Antibody Fv design against a bacterial S-adenosyl-L-methionine hydroxide adenosyltransferase C-terminal domain-containing protein

Target sequence: MKVESSPLVVYNDDSITGRVVYIDSFGNAVTNIDKSLFDRVHRARNYTIYIQGPYSKIRYISSGYSSHYPGQIFALFNSLGLLELGVYQGNIATLENINTATEIKIRFDK

Starting Fv, numbered sequentially along each chain: VH: EVQLLESGPGLVKPSQTLSLTCTVSGGSITARHQVWSWIRQHPGKGLEWIGYILPDGRSRYNPSLKSRVAMSVDTSKNQFSLTLSSVTAADTAVYYCARFDALLITWSIWGQGTLVTVSS VL: DIQMTQSPSSLSASVGDRVTIACRASQSISINLNWYQQKPGKAPKLLIYAASYLHSGVPSRFSGSGSGTDFTLTISSVRPEDFATYFCQQGNIDQSTFGQGTKVDIK

Structure prediction before any mutation:
Amino acid sequence: MKVESSPLVVYNDDSITGRVVYIDSFGNAVTNIDKSLFDRVHRARNYTIYIQGPYSKIRYISSGYSSHYPGQIFALFNSLGLLELGVYQGNIATLENINTATEIKIRFDK
Amino acid sequence: EVQLLESGPGLVKPSQTLSLTCTVSGGSITARHQVWSWIRQHPGKGLEWIGYILPDGRSRYNPSLKSRVAMSVDTSKNQFSLTLSSVTAADTAVYYCARFDALLITWSIWGQGTLVTVSS
Amino acid sequence: DIQMTQSPSSLSASVGDRVTIACRASQSISINLNWYQQKPGKAPKLLIYAASYLHSGVPSRFSGSGSGTDFTLTISSVRPEDFATYFCQQGNIDQSTFGQGTKVDIK
């Protein structure tokens, strides 16, 4: 499996650390964490996605935008193949004070 | 090798709409991780980001230009386009299309640029 | 909105000189800082991304350093083809800002 990554993404057996690349017109945060890299490291384990530390956590990656409750923070892989974070019917960038200096960490359970 | 080429009129009168097209060759406009952008450079000055568009039509524009800018993509022609309405002499610049690489977080491929002059 | 300030705005150098160009961001951008070279009548050319990584095909005499708010581009021994204008750029695409440029002229 070909792994798409960047020197700005640090990973090991138990974690991936990337960053926000841009904020789209809906206020969703697009990261540099590629699906092929996630799939390589994931190995069918549970995981947690952290936004700016331990208080904002996402424990799953959705298949689409429309399967969420209003105000729910979500993650998905977008049409560019990149991990995207949002708030259903909201703006995650303003809600979580996200910009392109924001680090996004995924930790995989043992 | 991916290449980008800007095309469109080099002279536009004040109050008219500037229209440019970028043709992508040697690769697909739907390539993964790639974001399609317009950037301009005023004479003797620095670079100014105008906006970007994704193959699915999602776009974002520089707030200072947002009310006058529109972008579109035509995947069947492997092209993306820019319109800028109500132009003035301040819109005179070299206009570049560029490919942003979301993995490198930078513009890795640029067109050659096209000078657009706004003059009576 | 993040402002990028380059210094100096211009400099003169002789072939073989060591040249340094500074770029400062108005707030921390971590390592999300890129450097471009532009020659007259040409499009910008990517030199360095992520503060310190050389883009493919860029000569090793170019180097970048820094993180947070203060960044430096260095040309260890200037060659005739290096006389150009250099721009820094913070990596945020959606309000991307460039430094005003540093013109490097032959002395």
């Amino acid at each position: 499996m070909k792994v798409e990554s960047s020197p700005l993404v640090v990973y090991n057996d138990d974690s991936i650390t990337g960053r926000v690349v841009y904020i789209d017109s809906f206020g969703n945060a697009v990261t540099n964490i590629d699906k092929s890299l996630f799939d390589r490291v994931h190995r069918a384990r549970n995981y947690t996605i952290y936004i700016q530390g331990p208080y904002s956590k996402i424990r799953y990656i959705s298949s689409g935008y429309s399967s969420h409750y209003p105000g729910q923070i979500f993650a998905l892989f977008n049409s560019l193949g990149l991990l995207e974070l949002g708030v259903y019917q909201g703006n995650i960038a303003t809600l979580e004070n996200i910009n392109t200096a924001t680090e996004i960490k995924i930790r995989f359970d043992k | 090798e991916v290449q980008l080429l800007e095309s469109g009129p080099g002279l536009v009168k004040p109050s008219q709409t500037l229209s440019l097209t970028c043709t992508v060759s040697g690769g697909s406009i739907t390539a993964r991780h790639q974001v399609w952008s317009w950037i301009r450079q005023h004479p003797g000055k620095g670079l100014e980001w105008i906006g970007y568009i994704l193959p699915d039509g999602r776009s974002r524009y520089n707030p200072s230009l947002k009310s006058r800018v529109a972008m579109s993509v035509d995947t069947s022609k492997n092209q993306f386009s820019l319109t800028l309405s109500s132009v003035t002499a301040a819109d005179t610049a070299v206009y570049y299309c560029a490919r942003f690489d979301a993995l490198l977080i930078t513009w890795s491929i640029w067109g050659q640029g096209t000078l657009v002059t706004v003059s009576s | 909105d993040i402002q990028m300030t380059q210094s100096p705005s211009s400099l003169s150098a002789s072939v073989g000189d060591r040249v340094t160009i500074a770029c400062r961001a108005s707030q921390s951008i971590s390592i999300n800082l890129n450097w471009y070279q532009q020659k007259p009548g040409k499009a910008p050319k990517l030199l360095i991304y992520a503060a310190s990584y050389l883009h493919s095909g860029v000569p090793s005499r170019f180097s970048g350093s820094g993180s947070g708010t203060d960044f430096t581009l260095t040309i260890s021994s200037v060659r005739p083809e290096d006389f150009a204008t250099y721009f820094c750029q913070q990596g945020n695409i959606d309000q991307s800002t460039f430094g005003q440029g540093t013109k490097v002229d032959i002395k």

All structures here are predictions, and every effect on binding is computed from them rather than measured.

The VL I93L mutant is predicted to bind much better and becomes the best design so far. In CDR-L3, leucine lies against target Y22 just as isoleucine did. Elsewhere, VH R58 trades its salt bridges to target D24 and E84 for a hydrogen bond to S79, while VH R60 and L103 reach target S25 and S5, respectively. Leucine's different branching may let the loops settle better, but the contacts do not explain so large a gain.

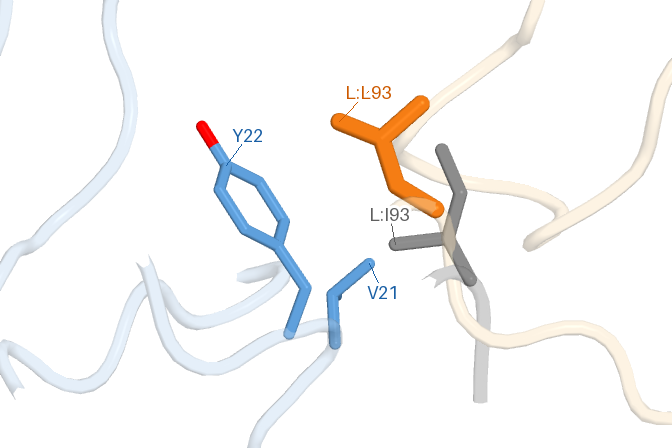
VL I93L beside target V21 and Y22, with the old side chain gray, the new one orange and target residues blue. These views use one predicted model apiece and draw its polar contacts as dashes; the text counts only contacts that most of the models share.

With VL A50V, computed binding goes down sharply. This CDR-L2 alanine rests against target L8, and with valine the complex cannot be modelled reliably. A branched side chain probably does not fit there.

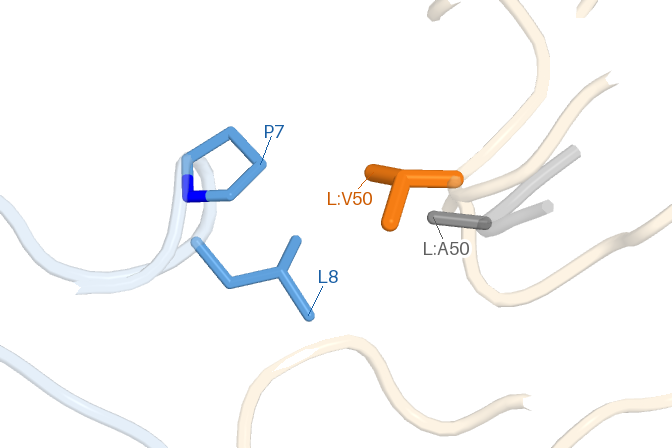
VL A50V with target P7 and L8.

VH A102L is computed to be strongly unfavorable. The CDR-H3 alanine only grazes target V21, N32 and L82, which might suggest a hydrophobic gap to fill. Leucine yields no dependable complex, however, so the space is probably too small.

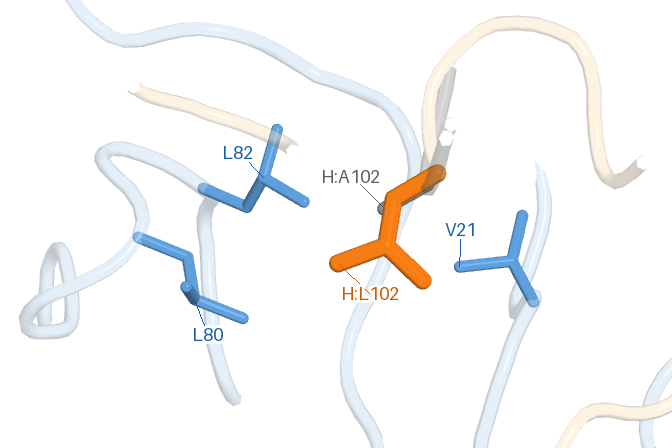
VH A102L with target V21, L80 and L82.

A mutant combining VH H33R, VH R58V and VL I31Q is predicted to bind far worse. Beforehand, VH H33 hydrogen-bonds to target D34 and lies against L82, VH R58 bonds to target S79, and VL I31 touches target R19. The mutant's placement is uncertain, and no single mutation can be blamed.

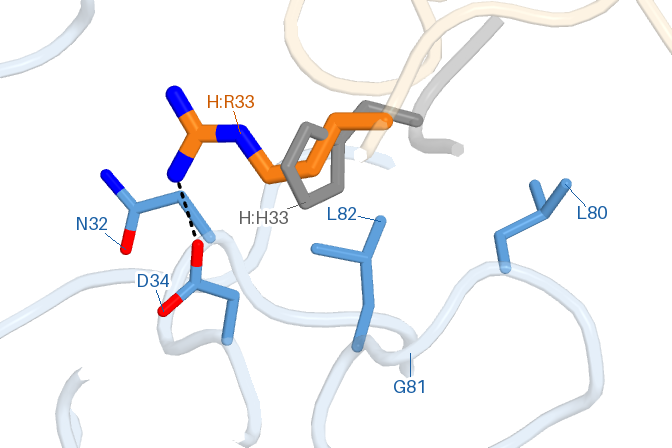
VH H33R with target N32, D34, L80 and L82.

VL Y49F leaves computed binding about the same and is not kept. Either ring at this framework position sits against target P7, suggesting that the hydroxyl adds little.

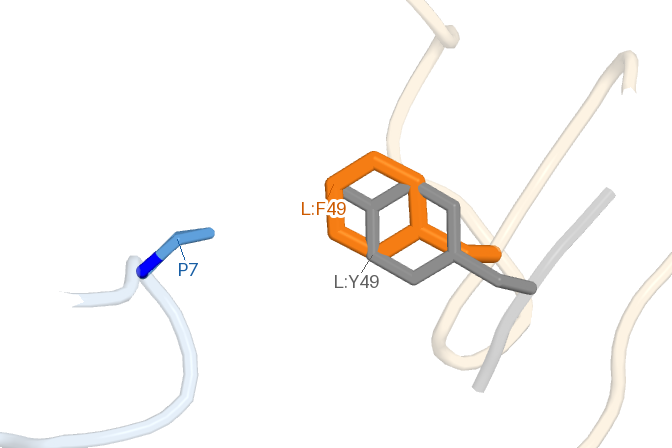
VL Y49F with target P7.

For VH Y52G, computed binding falls steeply. The CDR-H2 tyrosine only brushes target Y22 and D24 at this stage. Glycine makes a backbone hydrogen bond to target Y22, and VH V35 and L54 close in on that residue, but VH F100 loses target V21 and VH R58 loses its bond to S79. The ring may support the shape of the binding surface more than its light contacts imply.

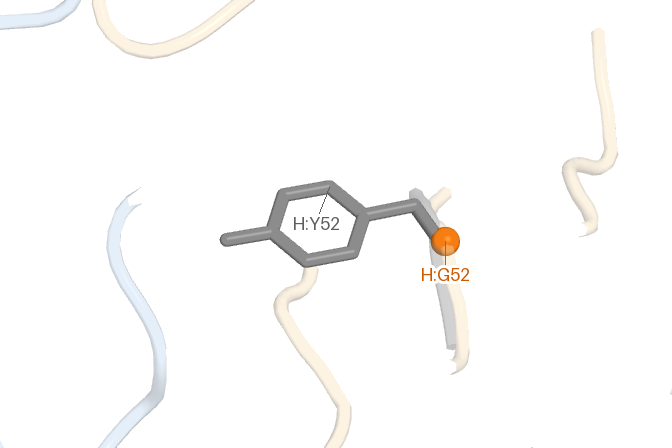
VH Y52G, with the earlier binder superimposed on the new pose.

The VH H33Y mutant is predicted to bind worse. Tyrosine preserves the CDR-H1 histidine's hydrogen bond to target D34, its contacts with D34 and L82, and its backbone bond to L80. Neighboring VH R32, though, loses its salt bridge to target D34, perhaps disturbed by the larger ring. VH R58 regains its salt bridges, yet the net effect is still a loss.

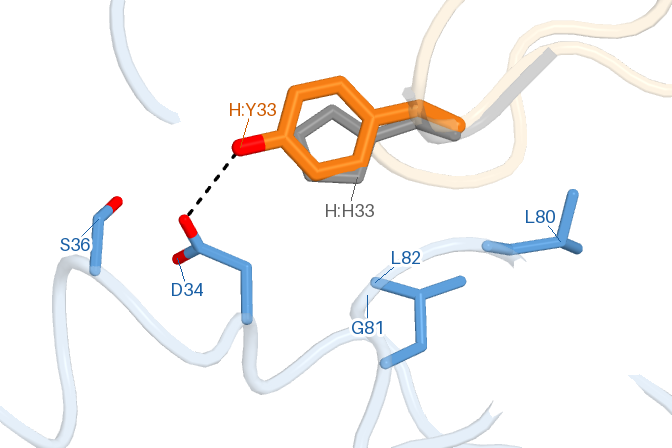
VH H33Y with target D34, S36, L80 and L82.

At the same position, VH H33E is computed to be highly unfavorable. The backbone bond to target L80 survives, but a negative charge now sits beside target D34 in place of a hydrogen bond, and the VH R32 salt bridge again disappears. Repulsion probably explains why glutamate costs more than tyrosine.

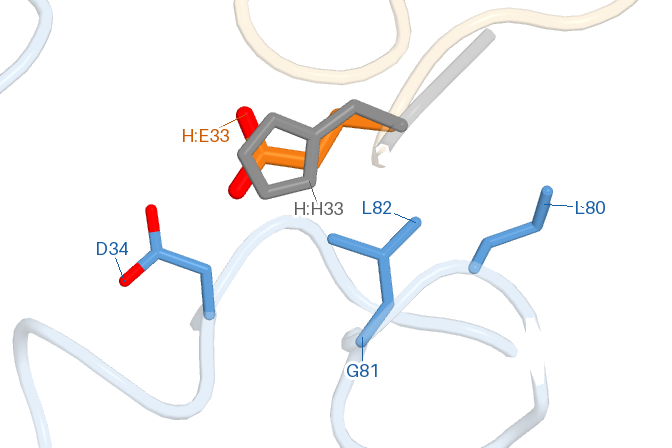
VH H33E with target D34, L80 and L82.

VH A102Y sends computed binding down by a wide margin. Alanine's faint contacts with target V21, N32 and L82 give way to an unreliable model. Together with the leucine result, this points to a tight size limit.

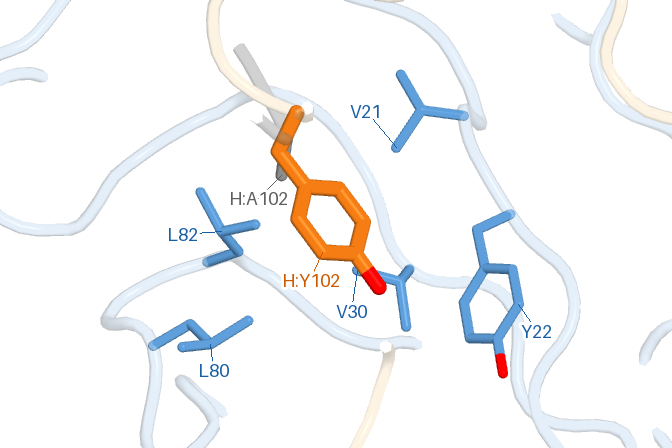
VH A102Y with target V21, Y22, L80 and L82.

VH P55H is predicted to bind better and joins VL I93L in the best design so far. Proline in CDR-H2 hardly reaches target L80, whereas histidine lies against target S79 and hydrogen-bonds to its backbone, a bond proline cannot donate. VH D56 also settles against target S79, and VH Y52 against Y22. A firmer hold on the S79 loop plausibly accounts for the gain.

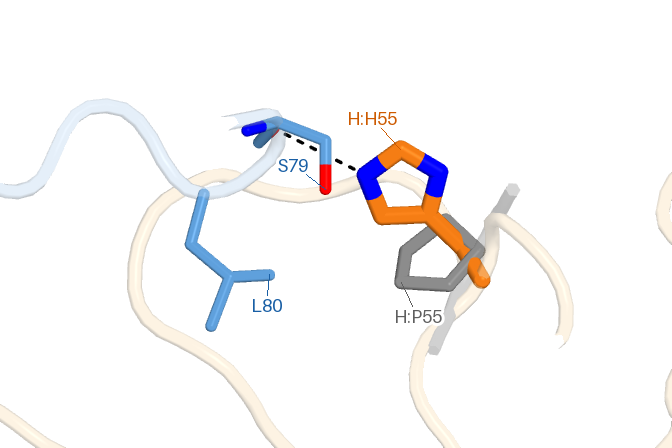
VH P55H with target S79 and L80.

Computed binding goes down with VH R60I. The CDR-H2 arginine hydrogen-bonds to the backbone of target I23, while isoleucine only skims I23, D24 and S25. VL D94 also loses contact with target Y22. This stretch of target backbone seems to need a long hydrogen-bond donor.

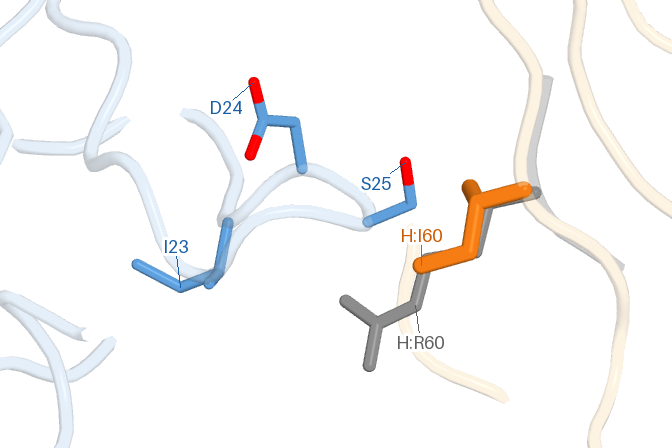
VH R60I with target I23, D24 and S25.

Together, VH Y52L, H55N and R58Y are computed to be very unfavorable. The original residues supply contact with target Y22, the bond to the S79 backbone, and salt bridges to D24 and E84, respectively. No trustworthy complex emerges for the mutant, and the separate effects remain unknown.

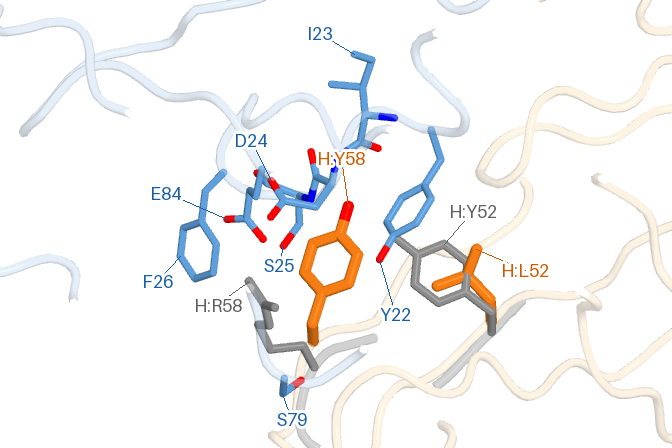
VH R58Y and Y52L superimposed on the earlier design's pose, with target Y22, D24, F26 and E84.

The mutant carrying VH L104M, VL N32T and VL D94G is predicted to bind better, and all three mutations enter the best design so far. In CDR-H3, methionine lies along target S6 and P7, where leucine only grazed S6 and L8. VL position 32 swaps a marginal contact with target T100 for one with R19. VL G94 gives up aspartate's contact with target Y22 and its bond to the I23 backbone. Meanwhile VH L103 gains contact with target E4, VL I31 with L8 and VL N92 with V21. Methionine's reach or a more flexible CDR-L3 could help, but neither is tested alone.

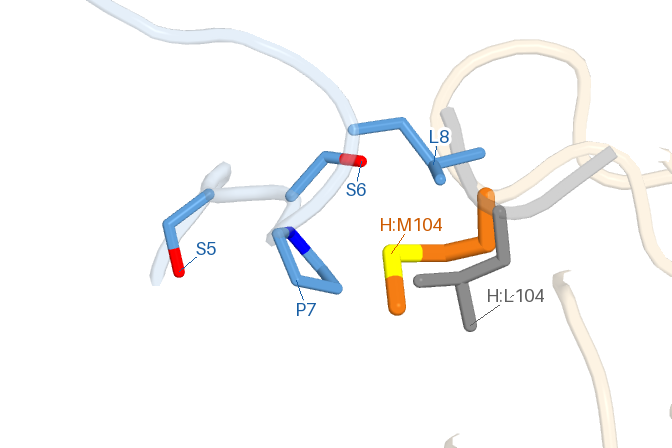
VH L104M with target S5, S6, P7 and L8.

VH S59K is computed to be roughly neutral, so serine stays. This CDR-H2 position hydrogen-bonds to target S25 through its own backbone, which lysine does equally well.

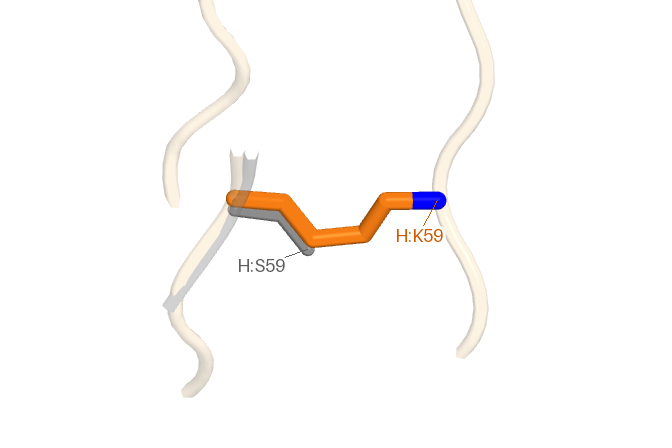
Close-up of VH S59K.

Combining VL S30G, Y53G and L93F drives computed binding down heavily. The glycines remove side chains that hydrogen-bond to target R19 and cover P7, while phenylalanine adds bulk beside target Y22. The resulting model is too uncertain to interpret, and any of these mutations could be responsible.

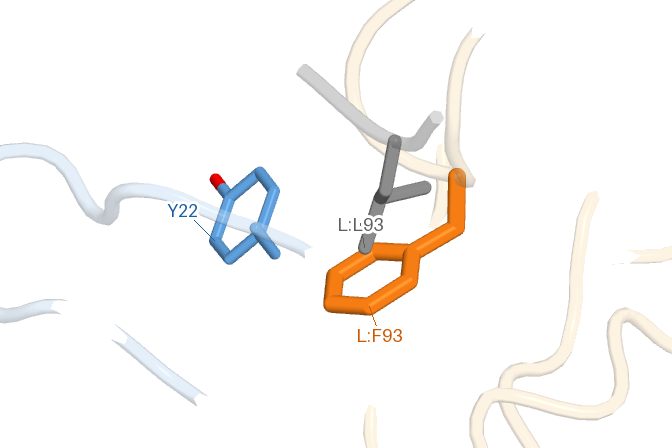
VL L93F with target Y22.

VL N92L is predicted to bind worse. Leucine keeps this CDR-L3 position against target V21 and T100 but loses asparagine's hydrogen bonds to the T100 side chain and backbone. Similar size is apparently not enough without the amide. Farther away, VH R32 loses its salt bridge to target D34 and VH M104 slips off P7.

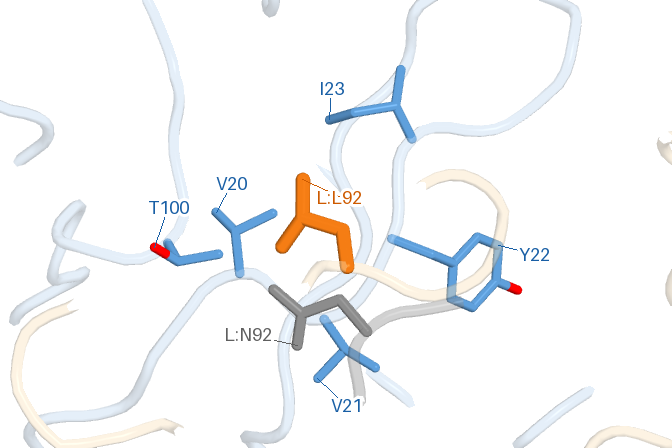
VL N92L with target V21, Y22 and T100.

Computed binding hardly moves with VH R58K, which is not adopted. Lysine retains the hydrogen bond to target Y65 and the positive charge, but not the salt bridges to target D24 and E84. Those pairings have come and gone without tracking the outcomes, so they appear dispensable.

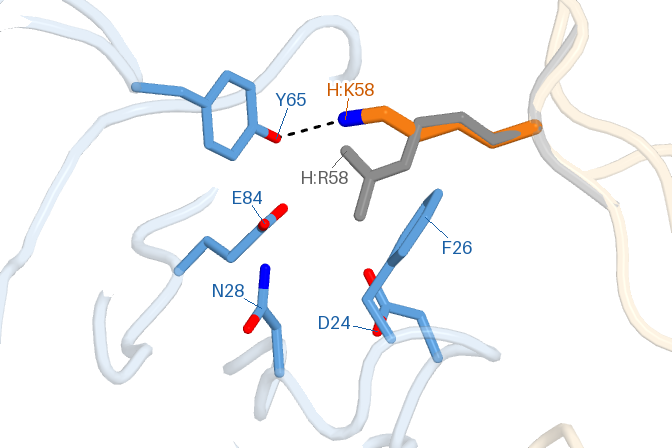
VH R58K with target D24, F26, Y65 and E84.

VH S59R is predicted to bind about as well as the best design so far and is not carried forward. The backbone bond to target S25 fades to a slight touch, and VL I31 and Y49 lose target L8 and P7, with no evident cost.

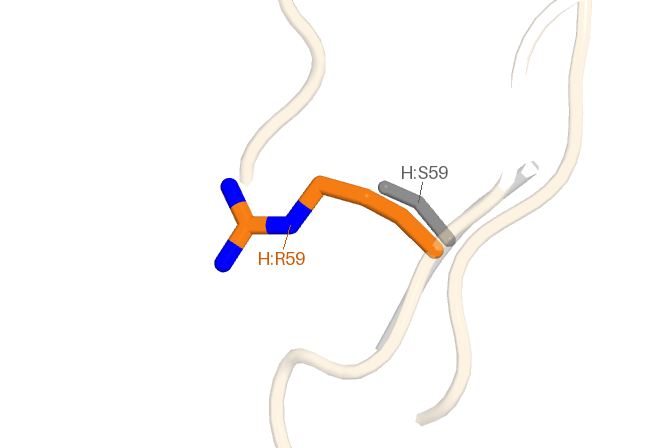
Close-up of VH S59R.

The best design overall carries VH P55H and L104M with VL N32T, I93L and D94G. It has a confidently modelled interface and is predicted to bind much better than the starting Fv.

Final Fv: VH: EVQLLESGPGLVKPSQTLSLTCTVSGGSITARHQVWSWIRQHPGKGLEWIGYILHDGRSRYNPSLKSRVAMSVDTSKNQFSLTLSSVTAADTAVYYCARFDALMITWSIWGQGTLVTVSS VL: DIQMTQSPSSLSASVGDRVTIACRASQSISITLNWYQQKPGKAPKLLIYAASYLHSGVPSRFSGSGSGTDFTLTISSVRPEDFATYFCQQGNLGQSTFGQGTKVDIK

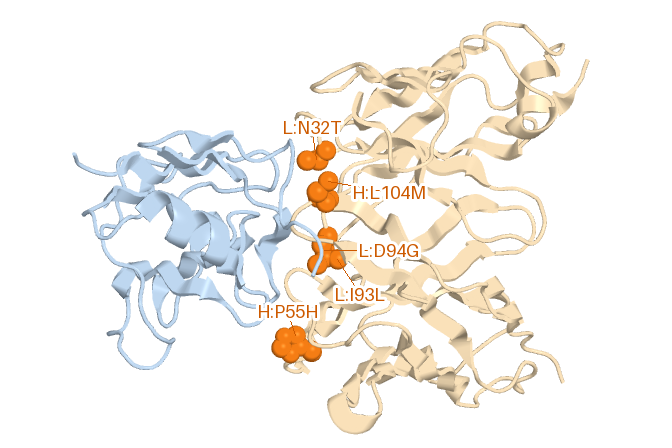
The final complex, with the target pale blue, the binder pale orange and side chains that differ from the start as orange spheres.

The predictions favor a close hydrophobic fit over target P7, L8, V21 and Y22. Leucine is preferred to isoleucine at VL 93, and the ring of VH Y52 is worth keeping beside it at target Y22. Either tyrosine or phenylalanine serves at VL 49. VH F100 and I105 also cover this patch, although they are untested, and VH M104 is supported only in combination with VL T32 and G94.

Around that patch, the predictions favor well-placed polar groups: VH H33 and R32 at target D34 and E4, VH H55 at the S79 backbone, VH R60 at the I23 backbone, and VL N92 at T100. VH 58 accepts arginine or lysine near target D24 and E84, and VH 59 tolerates serine, lysine or arginine.

They disfavor enlarging the alanines at VH 102 and VL 50, placing an acid or a larger ring at VH 33, stripping the side chain from VH 52, and replacing the hydrogen-bonding groups of VH R60 or VL N92 with hydrophobic ones.